# Reading the interface between a minibinder and CheW

Our target was CheW from Sphingomonadales, a member of the protein family that couples bacterial chemoreceptors to the kinase CheA. The site was a surface made mostly of beta strands, with a short helical stretch and the amino terminus alongside.

The target sequence: MPSLFLIAHIHGCRVAINSDQIESIVHVPDVIPVPHCDPRVAGLFALRSRVLTLIDSQYVVTGERRTLQRGCLAVVVEIAGHYFGLAVDKVEDVVPLSAEKIQQCIQPDSHWQSVVSETVEVGEQLVMILDPAKLVSREQLMAA

The starting design, a helical minibinder of 73 residues: SRTRRALRLIRDYLPVMVDEMVDSDDAFEEIDELIRRMRRLAREMGMDDPAFWERVRRELREHRRELRRARRQ

Computed backbone of the complex, before any changes:
Amino acid sequence: MPSLFLIAHIHGCRVAINSDQIESIVHVPDVIPVPHCDPRVAGLFALRSRVLTLIDSQYVVTGERRTLQRGCLAVVVEIAGHYFGLAVDKVEDVVPLSAEKIQQCIQPDSHWQSVVSETVEVGEQLVMILDPAKLVSREQLMAA
Amino acid sequence: SRTRRALRLIRDYLPVMVDEMVDSDDAFEEIDELIRRMRRLAREMGMDDPAFWERVRRELREHRRELRRARRQ
């Protein structure tokens, strides 16, 4: 049985995120800066009755920080009981993808390898499958 | 459930795509085409829920009217 994936963009690259891991897609309101925090953290924002950590996904995959503006898109995920907004450049499509089209990722770029372990065929292209837990993992932080 | 998460993803994705549509007289046709594509996808995955799609269509058309009003200022 195929699974439904969101196709989004991070740093101009297509990524696939399994719908099973997605809580919501939102436009981020005011971002409250947090001093002296993990460099992956762009700030905090409120969603309904929760405060969420906004993750600069581009920083994670490039090593270059940026200021995320009000209104940017984020994919909300829950990892180990905590909610995170993963900033994305845009949302492209929602597609069904079968497990047999998933394969281990052979990527030379160390930044992408830290958060991607699999790719999936979308049409005739291989698209990286993003692992949200690796984006926020403390163990991945030690590698950076 | 996986069905509930998949339909929730579609519901969140669609307004984002409407935000990106070119302001044109054909926008409601584009919304209908997008809904038909997503419903076909959901049906092929065994996730068809007619009440869901009626609600989605209504919400997207109202969302588009609000965007159009804002842009005409």
């Amino acid at each position: 049985m195929p699974s439904l994936f969101l196709i989004a963009h991070i740093h101009g690259c297509r990524v696939a995120i399994n719908s099973d891991q997605i809580e919501s897609i939102v436009h981020v309101p005011d971002v409250i800066p947090v001093p002296h925090c993990d460099p992956r953290v762009a700030g905090l924002f409120a969603l309904r009755s929760r405060v969420l950590t906004l993750i600069d996904s581009q920083y994670v995959v490039t090593g270059e920080r940026r200021t995320l503006q009000r209104g940017c898109l984020a994919v909300v995920v829950e990892i180990a009981g905590h909610y995170f907004g993963l900033a994305v450049d845009k949302v492209e499509d929602v597609v069904p993808l079968s497990a047999e089209k998933i394969q281990q990722c052979i990527q030379p770029d160390s930044h992408w390898q830290s958060v991607v372990s699999e790719t999936v065929e979308v049409g005739e292209q291989l698209v990286m499958i993003l692992d949200p837990a690796k984006l926020v993992s403390r163990e991945q932080l030690m590698a950076a | 459930s996986r069905t509930r998460r998949a339909l929730r993803l579609i519901r969140d994705y669609l307004p984002v795509m409407v935000d990106e549509m070119v302001d044109s007289d054909d926008a409601f046709e584009e919304i209908d085409e997008l809904i038909r594509r997503m419903r076909r996808l959901a049906r092929e995955m065994g996730m068809d829920d007619p009440a869901f799609w009626e609600r989605v269509r209504r919400e997207l058309r109202e969302h588009r009217r609000e965007l159009r009003r804002a842009r005409r200022q």

Every structure and outcome here was computed, and none was measured. Each candidate was made from the best design so far and compared with it.

## 1. Arg2His

Binder Arg2, at the start of helix 1, formed a hydrogen bond with target Ser3 and a salt bridge with target Asp20. For predicted binding, Arg2His was of little consequence, and arginine stayed.

Histidine lay against Asp20 and hydrogen-bonded to it, which may have made up for the lost interactions.

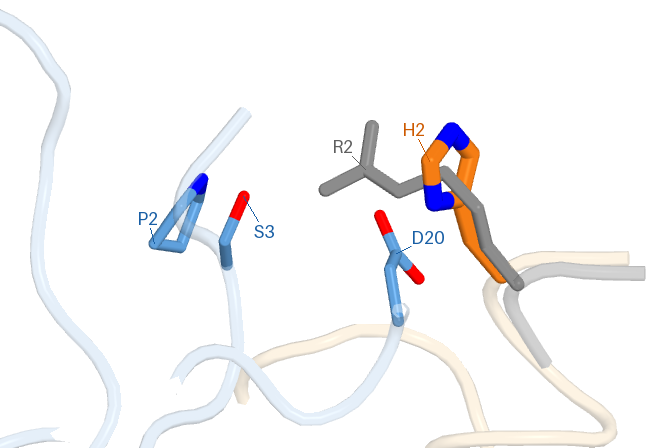
Arg2His, with the old side chain in gray, the new one in orange, and target Pro2, Ser3 and Asp20 in blue. These views use one predicted model apiece and draw its polar contacts as dashes; the description keeps to bonds found in a majority of the models.

## 2. Leu9Glu

Binder Leu9, in helix 1, nestled among target Leu6, Ser19, Ile22, Ile25 and Val94. Leu9Glu was predicted to be highly unfavorable for binding and was dropped.

The binder could no longer be placed reliably. Burying a carboxylate among mostly hydrophobic side chains probably cost too much, since it gives up water and gets little in return.

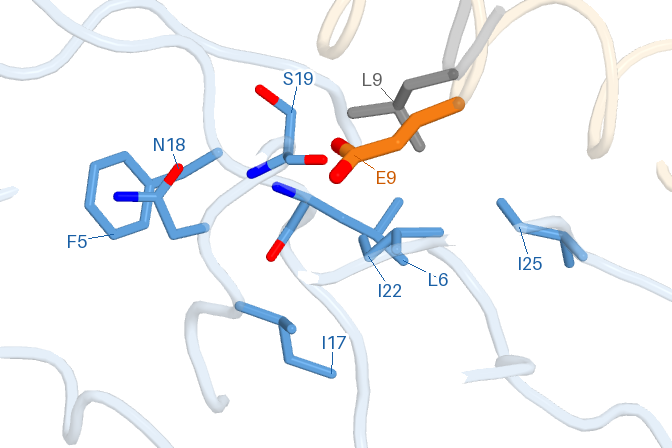
Leu9Glu laid onto the earlier pose, with target residues including Leu6, Ser19, Ile22 and Ile25.

## 3. Trp53Met

Over in helix 3, binder Trp53 had no consistent contact with CheW. When introduced into this binder, Trp53Met improved predicted binding, and it was carried forward.

Methionine made no lasting contact either, although binder Leu9 now also reached target Leu4. The helices may have settled differently around a smaller residue, but the contacts offered no direct explanation.

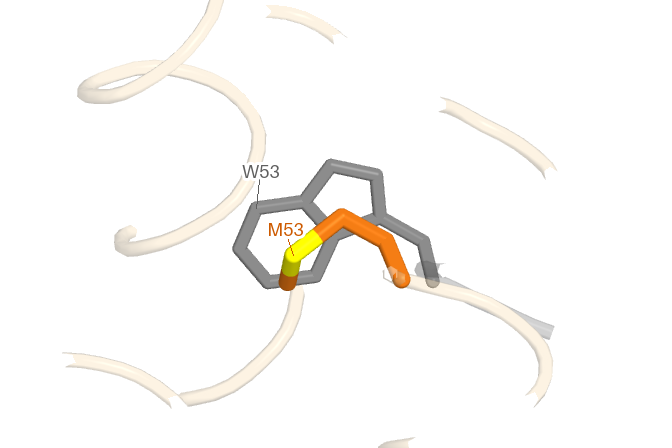
Trp53Met, with no target residue near enough to be drawn.

## 4. Asp12Pro

Binder Asp12, in helix 1, rested against target Ser24 and Ile25 and hydrogen-bonded to the Ile25 backbone. In the Asp12Pro mutant, modelled binding was greatly diminished, so aspartate stayed.

No dependable binding arrangement emerged. Proline lacks both the polar side chain and the amide hydrogen that a helix relies on, so it probably removed the bond to CheW and distorted helix 1.

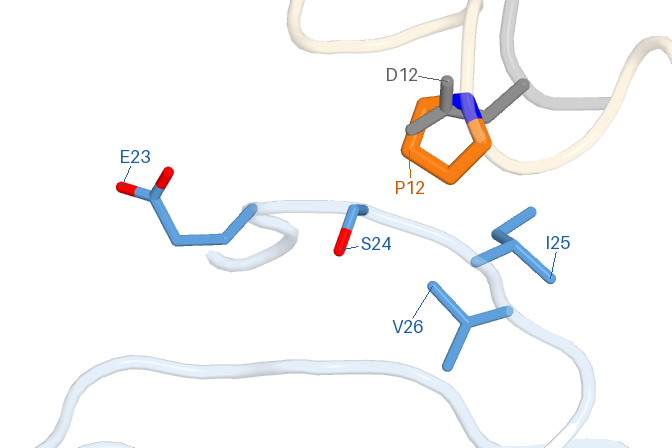
Asp12Pro laid onto the earlier pose, with target Glu23, Ser24, Ile25 and Val26.

## 5. Tyr13Arg

Next along the helix, binder Tyr13 lay across target Val91, Asp93 and Val94. The modelled interface after Tyr13Arg was plausibly far less stable, and the mutation was set aside.

The binder's position became uncertain. Arginine could in principle pair with Asp93, but it was probably a poor substitute for an aromatic ring covering the valines.

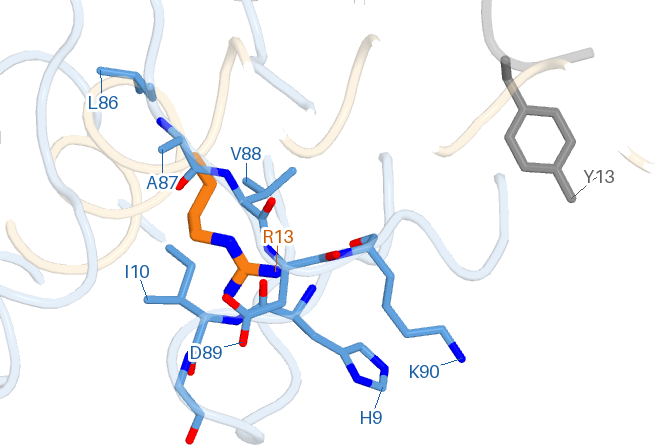
Tyr13Arg laid onto the earlier pose, with target His9 to His11 and Leu86 to Lys90.

## 6. Gly46Val

Binder Gly46 sat in the loop after helix 2, without a regular partner on CheW. The Gly46Val variant was predicted to bind far worse, so glycine remained.

There was no trustworthy complex to inspect, and direct contacts did not explain the loss. Glycine can adopt backbone angles that valine strongly resists, and this turn may have needed them.

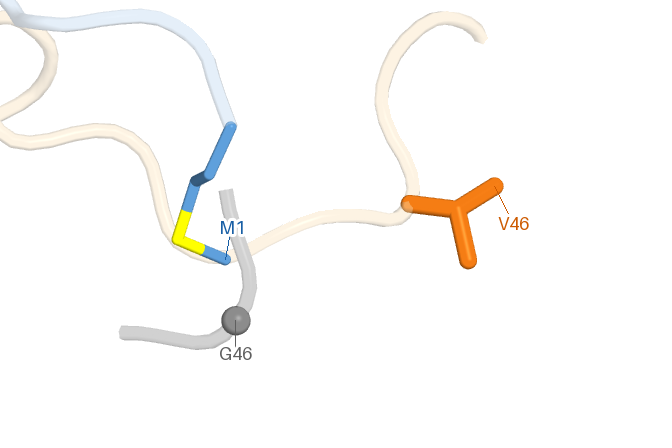
Gly46Val laid onto the earlier pose, with target Met1.

## 7. Ala6Ile

Back in helix 1, binder Ala6 touched target Leu4. For predicted binding, Ala6Ile was very harmful, and it was not kept.

Isoleucine still touched Leu4, but binder Arg2 and Arg5 lost their packing against target Asp20, and binder Arg8 lost its salt bridge to target Glu23. The extra bulk probably nudged this end of the helix away from those partners.

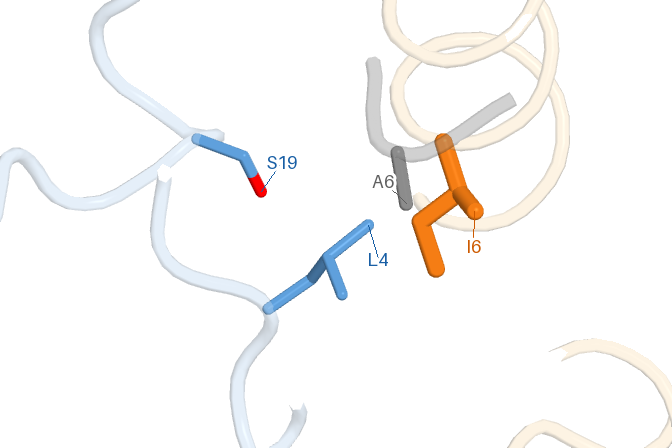
Ala6Ile beside target Leu4 and Ser19.

## 8. Arg5Glu/Glu20His

Both mutations fell in helix 1. Binder Arg5 leaned on target Asp20, hydrogen-bonded to the backbones of Asp20 and Ile22, and formed a salt bridge with Glu23. Binder Glu20 only grazed target Val91. Arg5Glu/Glu20His was computed to be strongly unfavorable for binding, and neither mutation was retained.

The prediction settled on no clear placement. Repulsion between the new glutamate and target Asp20 and Glu23 was a likely cause, though the histidine's share could not be separated.

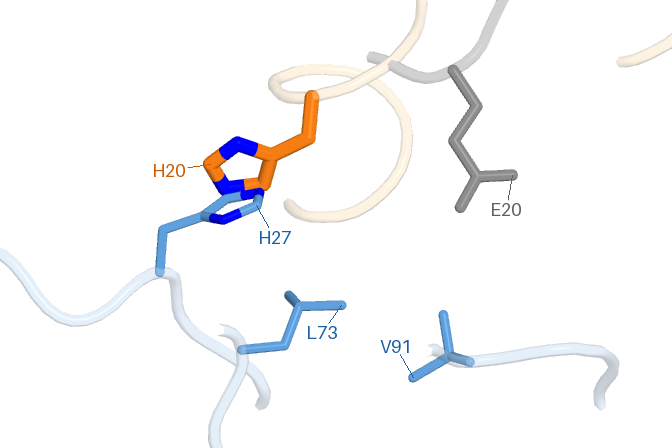
The Glu20His mutation laid onto the earlier pose, with target His27, Leu73 and Val91.

## 9. Leu41Glu

From helix 2, binder Leu41 contacted target Leu4, Val94 and Pro96. Introducing Leu41Glu severely impaired predicted binding, and the candidate was discarded.

Its contacts could not be assigned with confidence. This nonpolar patch presumably offered nothing to compensate a charge pulled out of water.

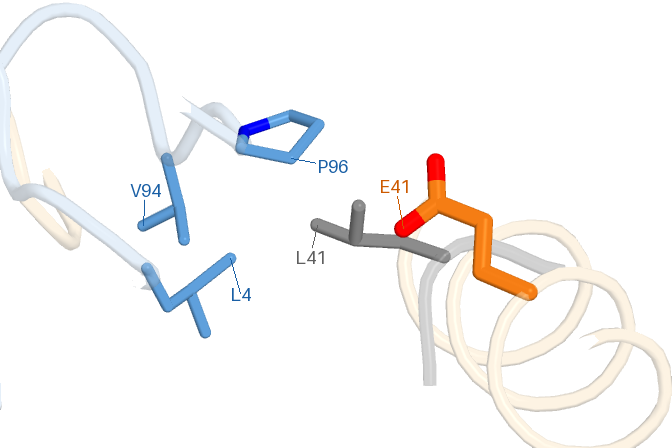
Leu41Glu laid onto the earlier pose, with target Leu4, Val94 and Pro96.

## 10. Arg37Glu

Also in helix 2, binder Arg37 formed a salt bridge with target Asp93. In the Arg37Glu mutant, expected binding was sharply diminished, so arginine was kept.

Glutamate found no stable partner on CheW, and the binder shifted. Reversing the charge probably turned attraction to Asp93 into repulsion.

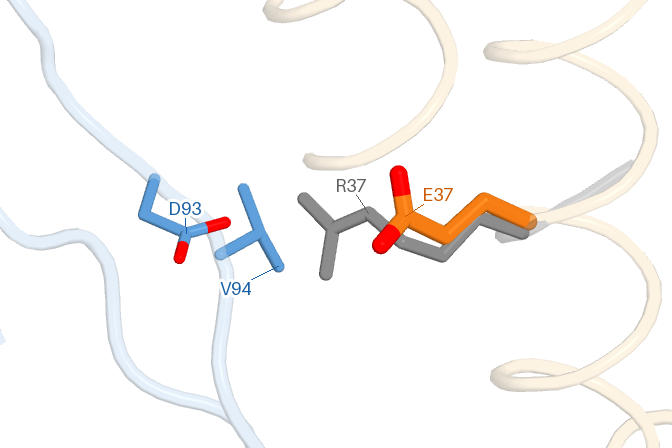
Arg37Glu with target Asp93 and Val94.

## 11. Val16Trp

Binder Val16, in helix 1, sat against target Leu73. After Val16Trp, the computed interface was plausibly much less stable, and valine stayed.

No convincing bound arrangement appeared. Both side chains are hydrophobic, so the likelier problem was size, with too little room for an indole ring.

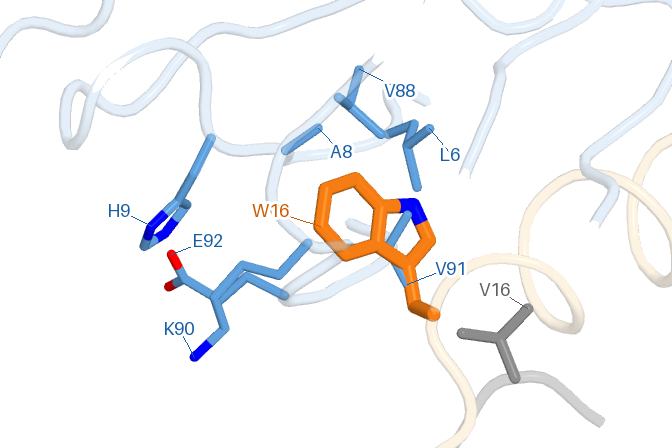
Val16Trp laid onto the earlier pose, with target residues including Leu6, Val88, Val91 and Glu92.

## 12. Leu41Val

This candidate brought us back to binder Leu41 and its target neighbors Leu4, Val94 and Pro96. The Leu41Val variant was predicted to bind better, and the mutation joined Trp53Met in the best design so far.

Valine touched only Pro96, which binder Glu44 now contacted too. A shorter side chain may have let helix 2 settle more comfortably while, unlike glutamate, keeping the patch nonpolar.

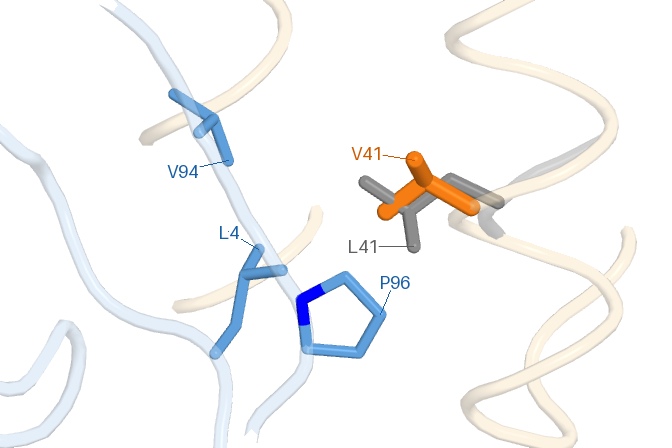
Leu41Val with target Leu4, Val94 and Pro96.

## 13. Arg5Glu/Arg8Lys

Binder Arg5 still engaged target Asp20, Ile22 and Glu23. One helical turn away, binder Arg8 lay against Glu23, formed a salt bridge with it, and hydrogen-bonded to the backbones of Ile22 and Glu23. For modelled binding, Arg5Glu/Arg8Lys was very harmful, and both arginines stayed.

The binder had no well-defined position. Lysine preserves the positive charge, so suspicion again fell on a glutamate facing acidic residues. However, Arg5Glu was never tried alone, and lysine cannot reproduce all of arginine's hydrogen bonds.

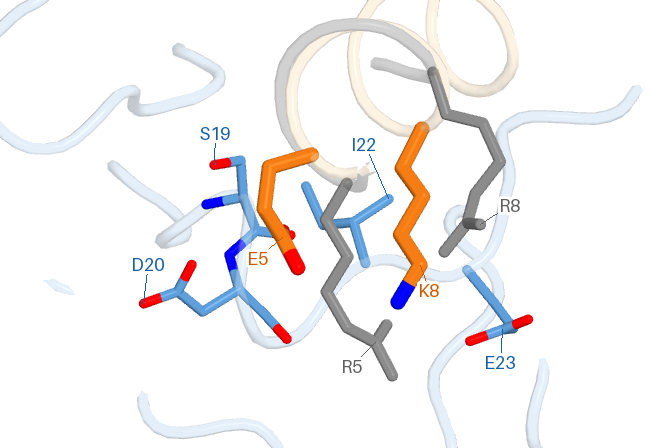
Arg5Glu/Arg8Lys laid onto the earlier pose, with target Ser19, Asp20, Ile22 and Glu23.

## 14. Met17Gln/Ala42Leu

Binder Met17, in helix 1, touched target Val91, while binder Ala42, in helix 2, had no persistent contact with CheW. Met17Gln/Ala42Leu was favorable for predicted binding, and both mutations were carried forward.

Glutamine hydrogen-bonded to the Val91 backbone, leucine gained no regular target partner, and binder Ala6 and Ile10 lost contact with target Leu4. The gain could have come from the new hydrogen bond, from better packing within the binder, or from both.

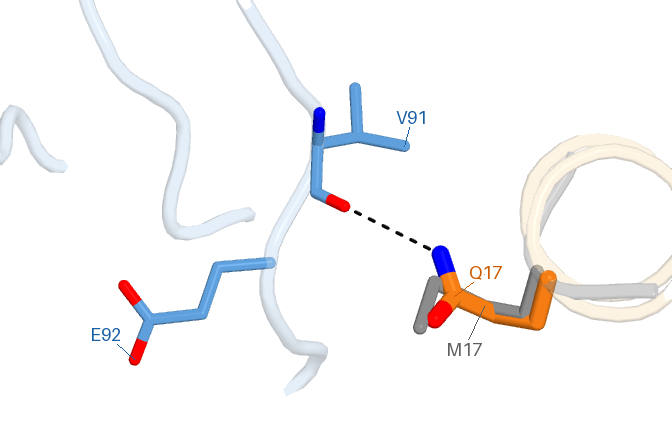
The Met17Gln mutation with target Val91 and Glu92.

## 15. Arg5Asn

Here binder Arg5 changed alone. It had touched target Asp20, bonded to the Asp20 and Ile22 backbones, and paired with Glu23. Introducing Arg5Asn had essentially no effect on predicted binding, and it was not adopted.

Asparagine rested against Asp20 and hydrogen-bonded to it, while binder Ile10 regained target Leu4. The salt bridge from position 5 therefore seemed dispensable when a neutral polar residue stood in.

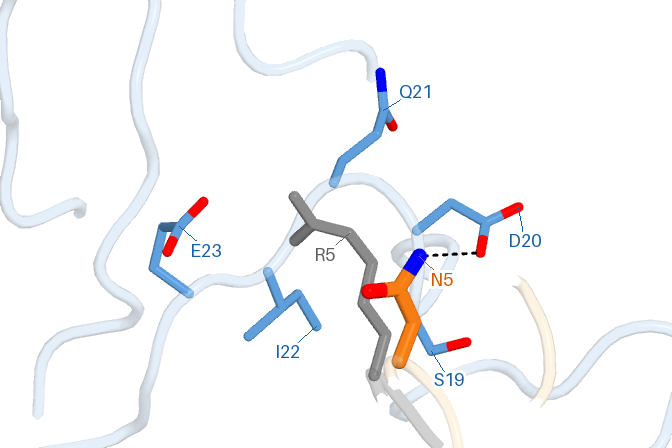
Arg5Asn with target Ser19 through Glu23.

## 16. Arg2Glu

By this point, binder Arg2 hydrogen-bonded to the backbone of target Pro2. In the Arg2Glu mutant, predicted binding was greatly diminished, so arginine remained.

Glutamate made no sustained contact, the binder moved, and binder Arg5 lost its bond to the target Asp20 backbone. Since histidine had been tolerated earlier, a negative charge near acidic target residues was a likelier cause than the loss of arginine itself.

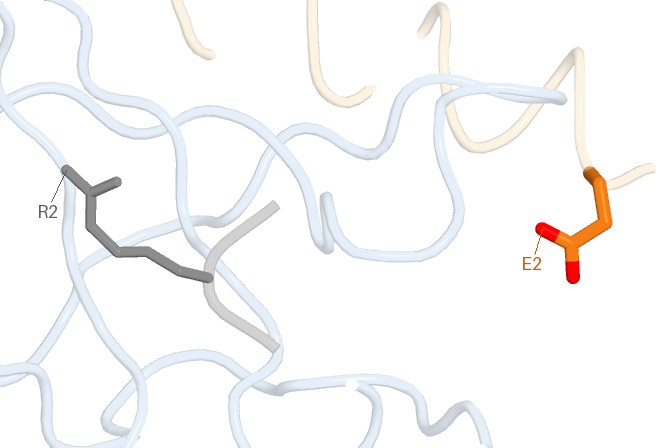
Arg2Glu with the earlier binder laid onto the new pose and no target residue near enough to be drawn.

## What CheW wanted from a binder

The best design overall was candidate 14, carrying Met17Gln/Leu41Val/Ala42Leu/Trp53Met. It was predicted to bind far better than the starting design, and its interface was modelled with confidence.

Its sequence: SRTRRALRLIRDYLPVQVDEMVDSDDAFEEIDELIRRMRRVLREMGMDDPAFMERVRRELREHRRELRRARRQ

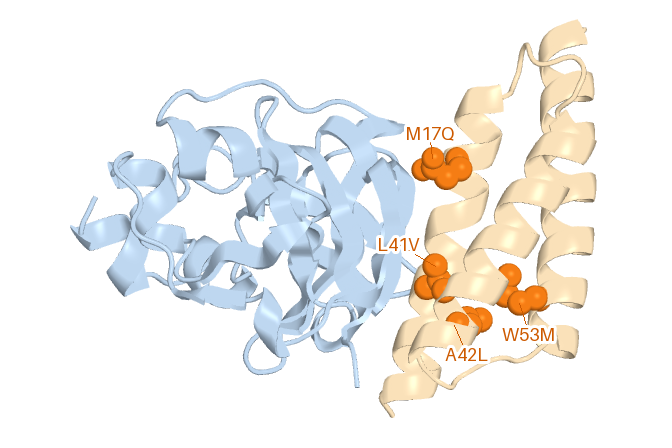
The final complex, with CheW in pale blue, the binder in pale orange, and side chains that differ from the start as orange spheres.

The predictions favored an interface centered on binder helix 1. Leu9 filled the hydrophobic patch around target Leu6, Ile22 and Ile25, aromatic binder Tyr13 covered target Glu92 to Val94, and compact binder Val16 met target Leu73 and Val91. Binder Asp12 and Gln17 supplied hydrogen bonds to the target backbone, although Gln17 was assessed only together with Leu42.

Around that center, the predictions favored positive or neutral polar side chains at binder positions 2 and 5, with Arg8 paired to target Glu23 and binder Arg37 to target Asp93. Elsewhere in the binder they preferred small alanine at 6, nonpolar valine at 41, glycine at 46 and methionine over tryptophan at 53.

They argued against burying a charge at binder positions 9 or 41, replacing the ring at 13 with arginine, adding bulk at 6 or 16, and constraining the backbone with proline at 12 or valine at 46. And given the acidic residues bordering this site, they disfavored negative charge at binder positions 2 and 37, and probably at 5.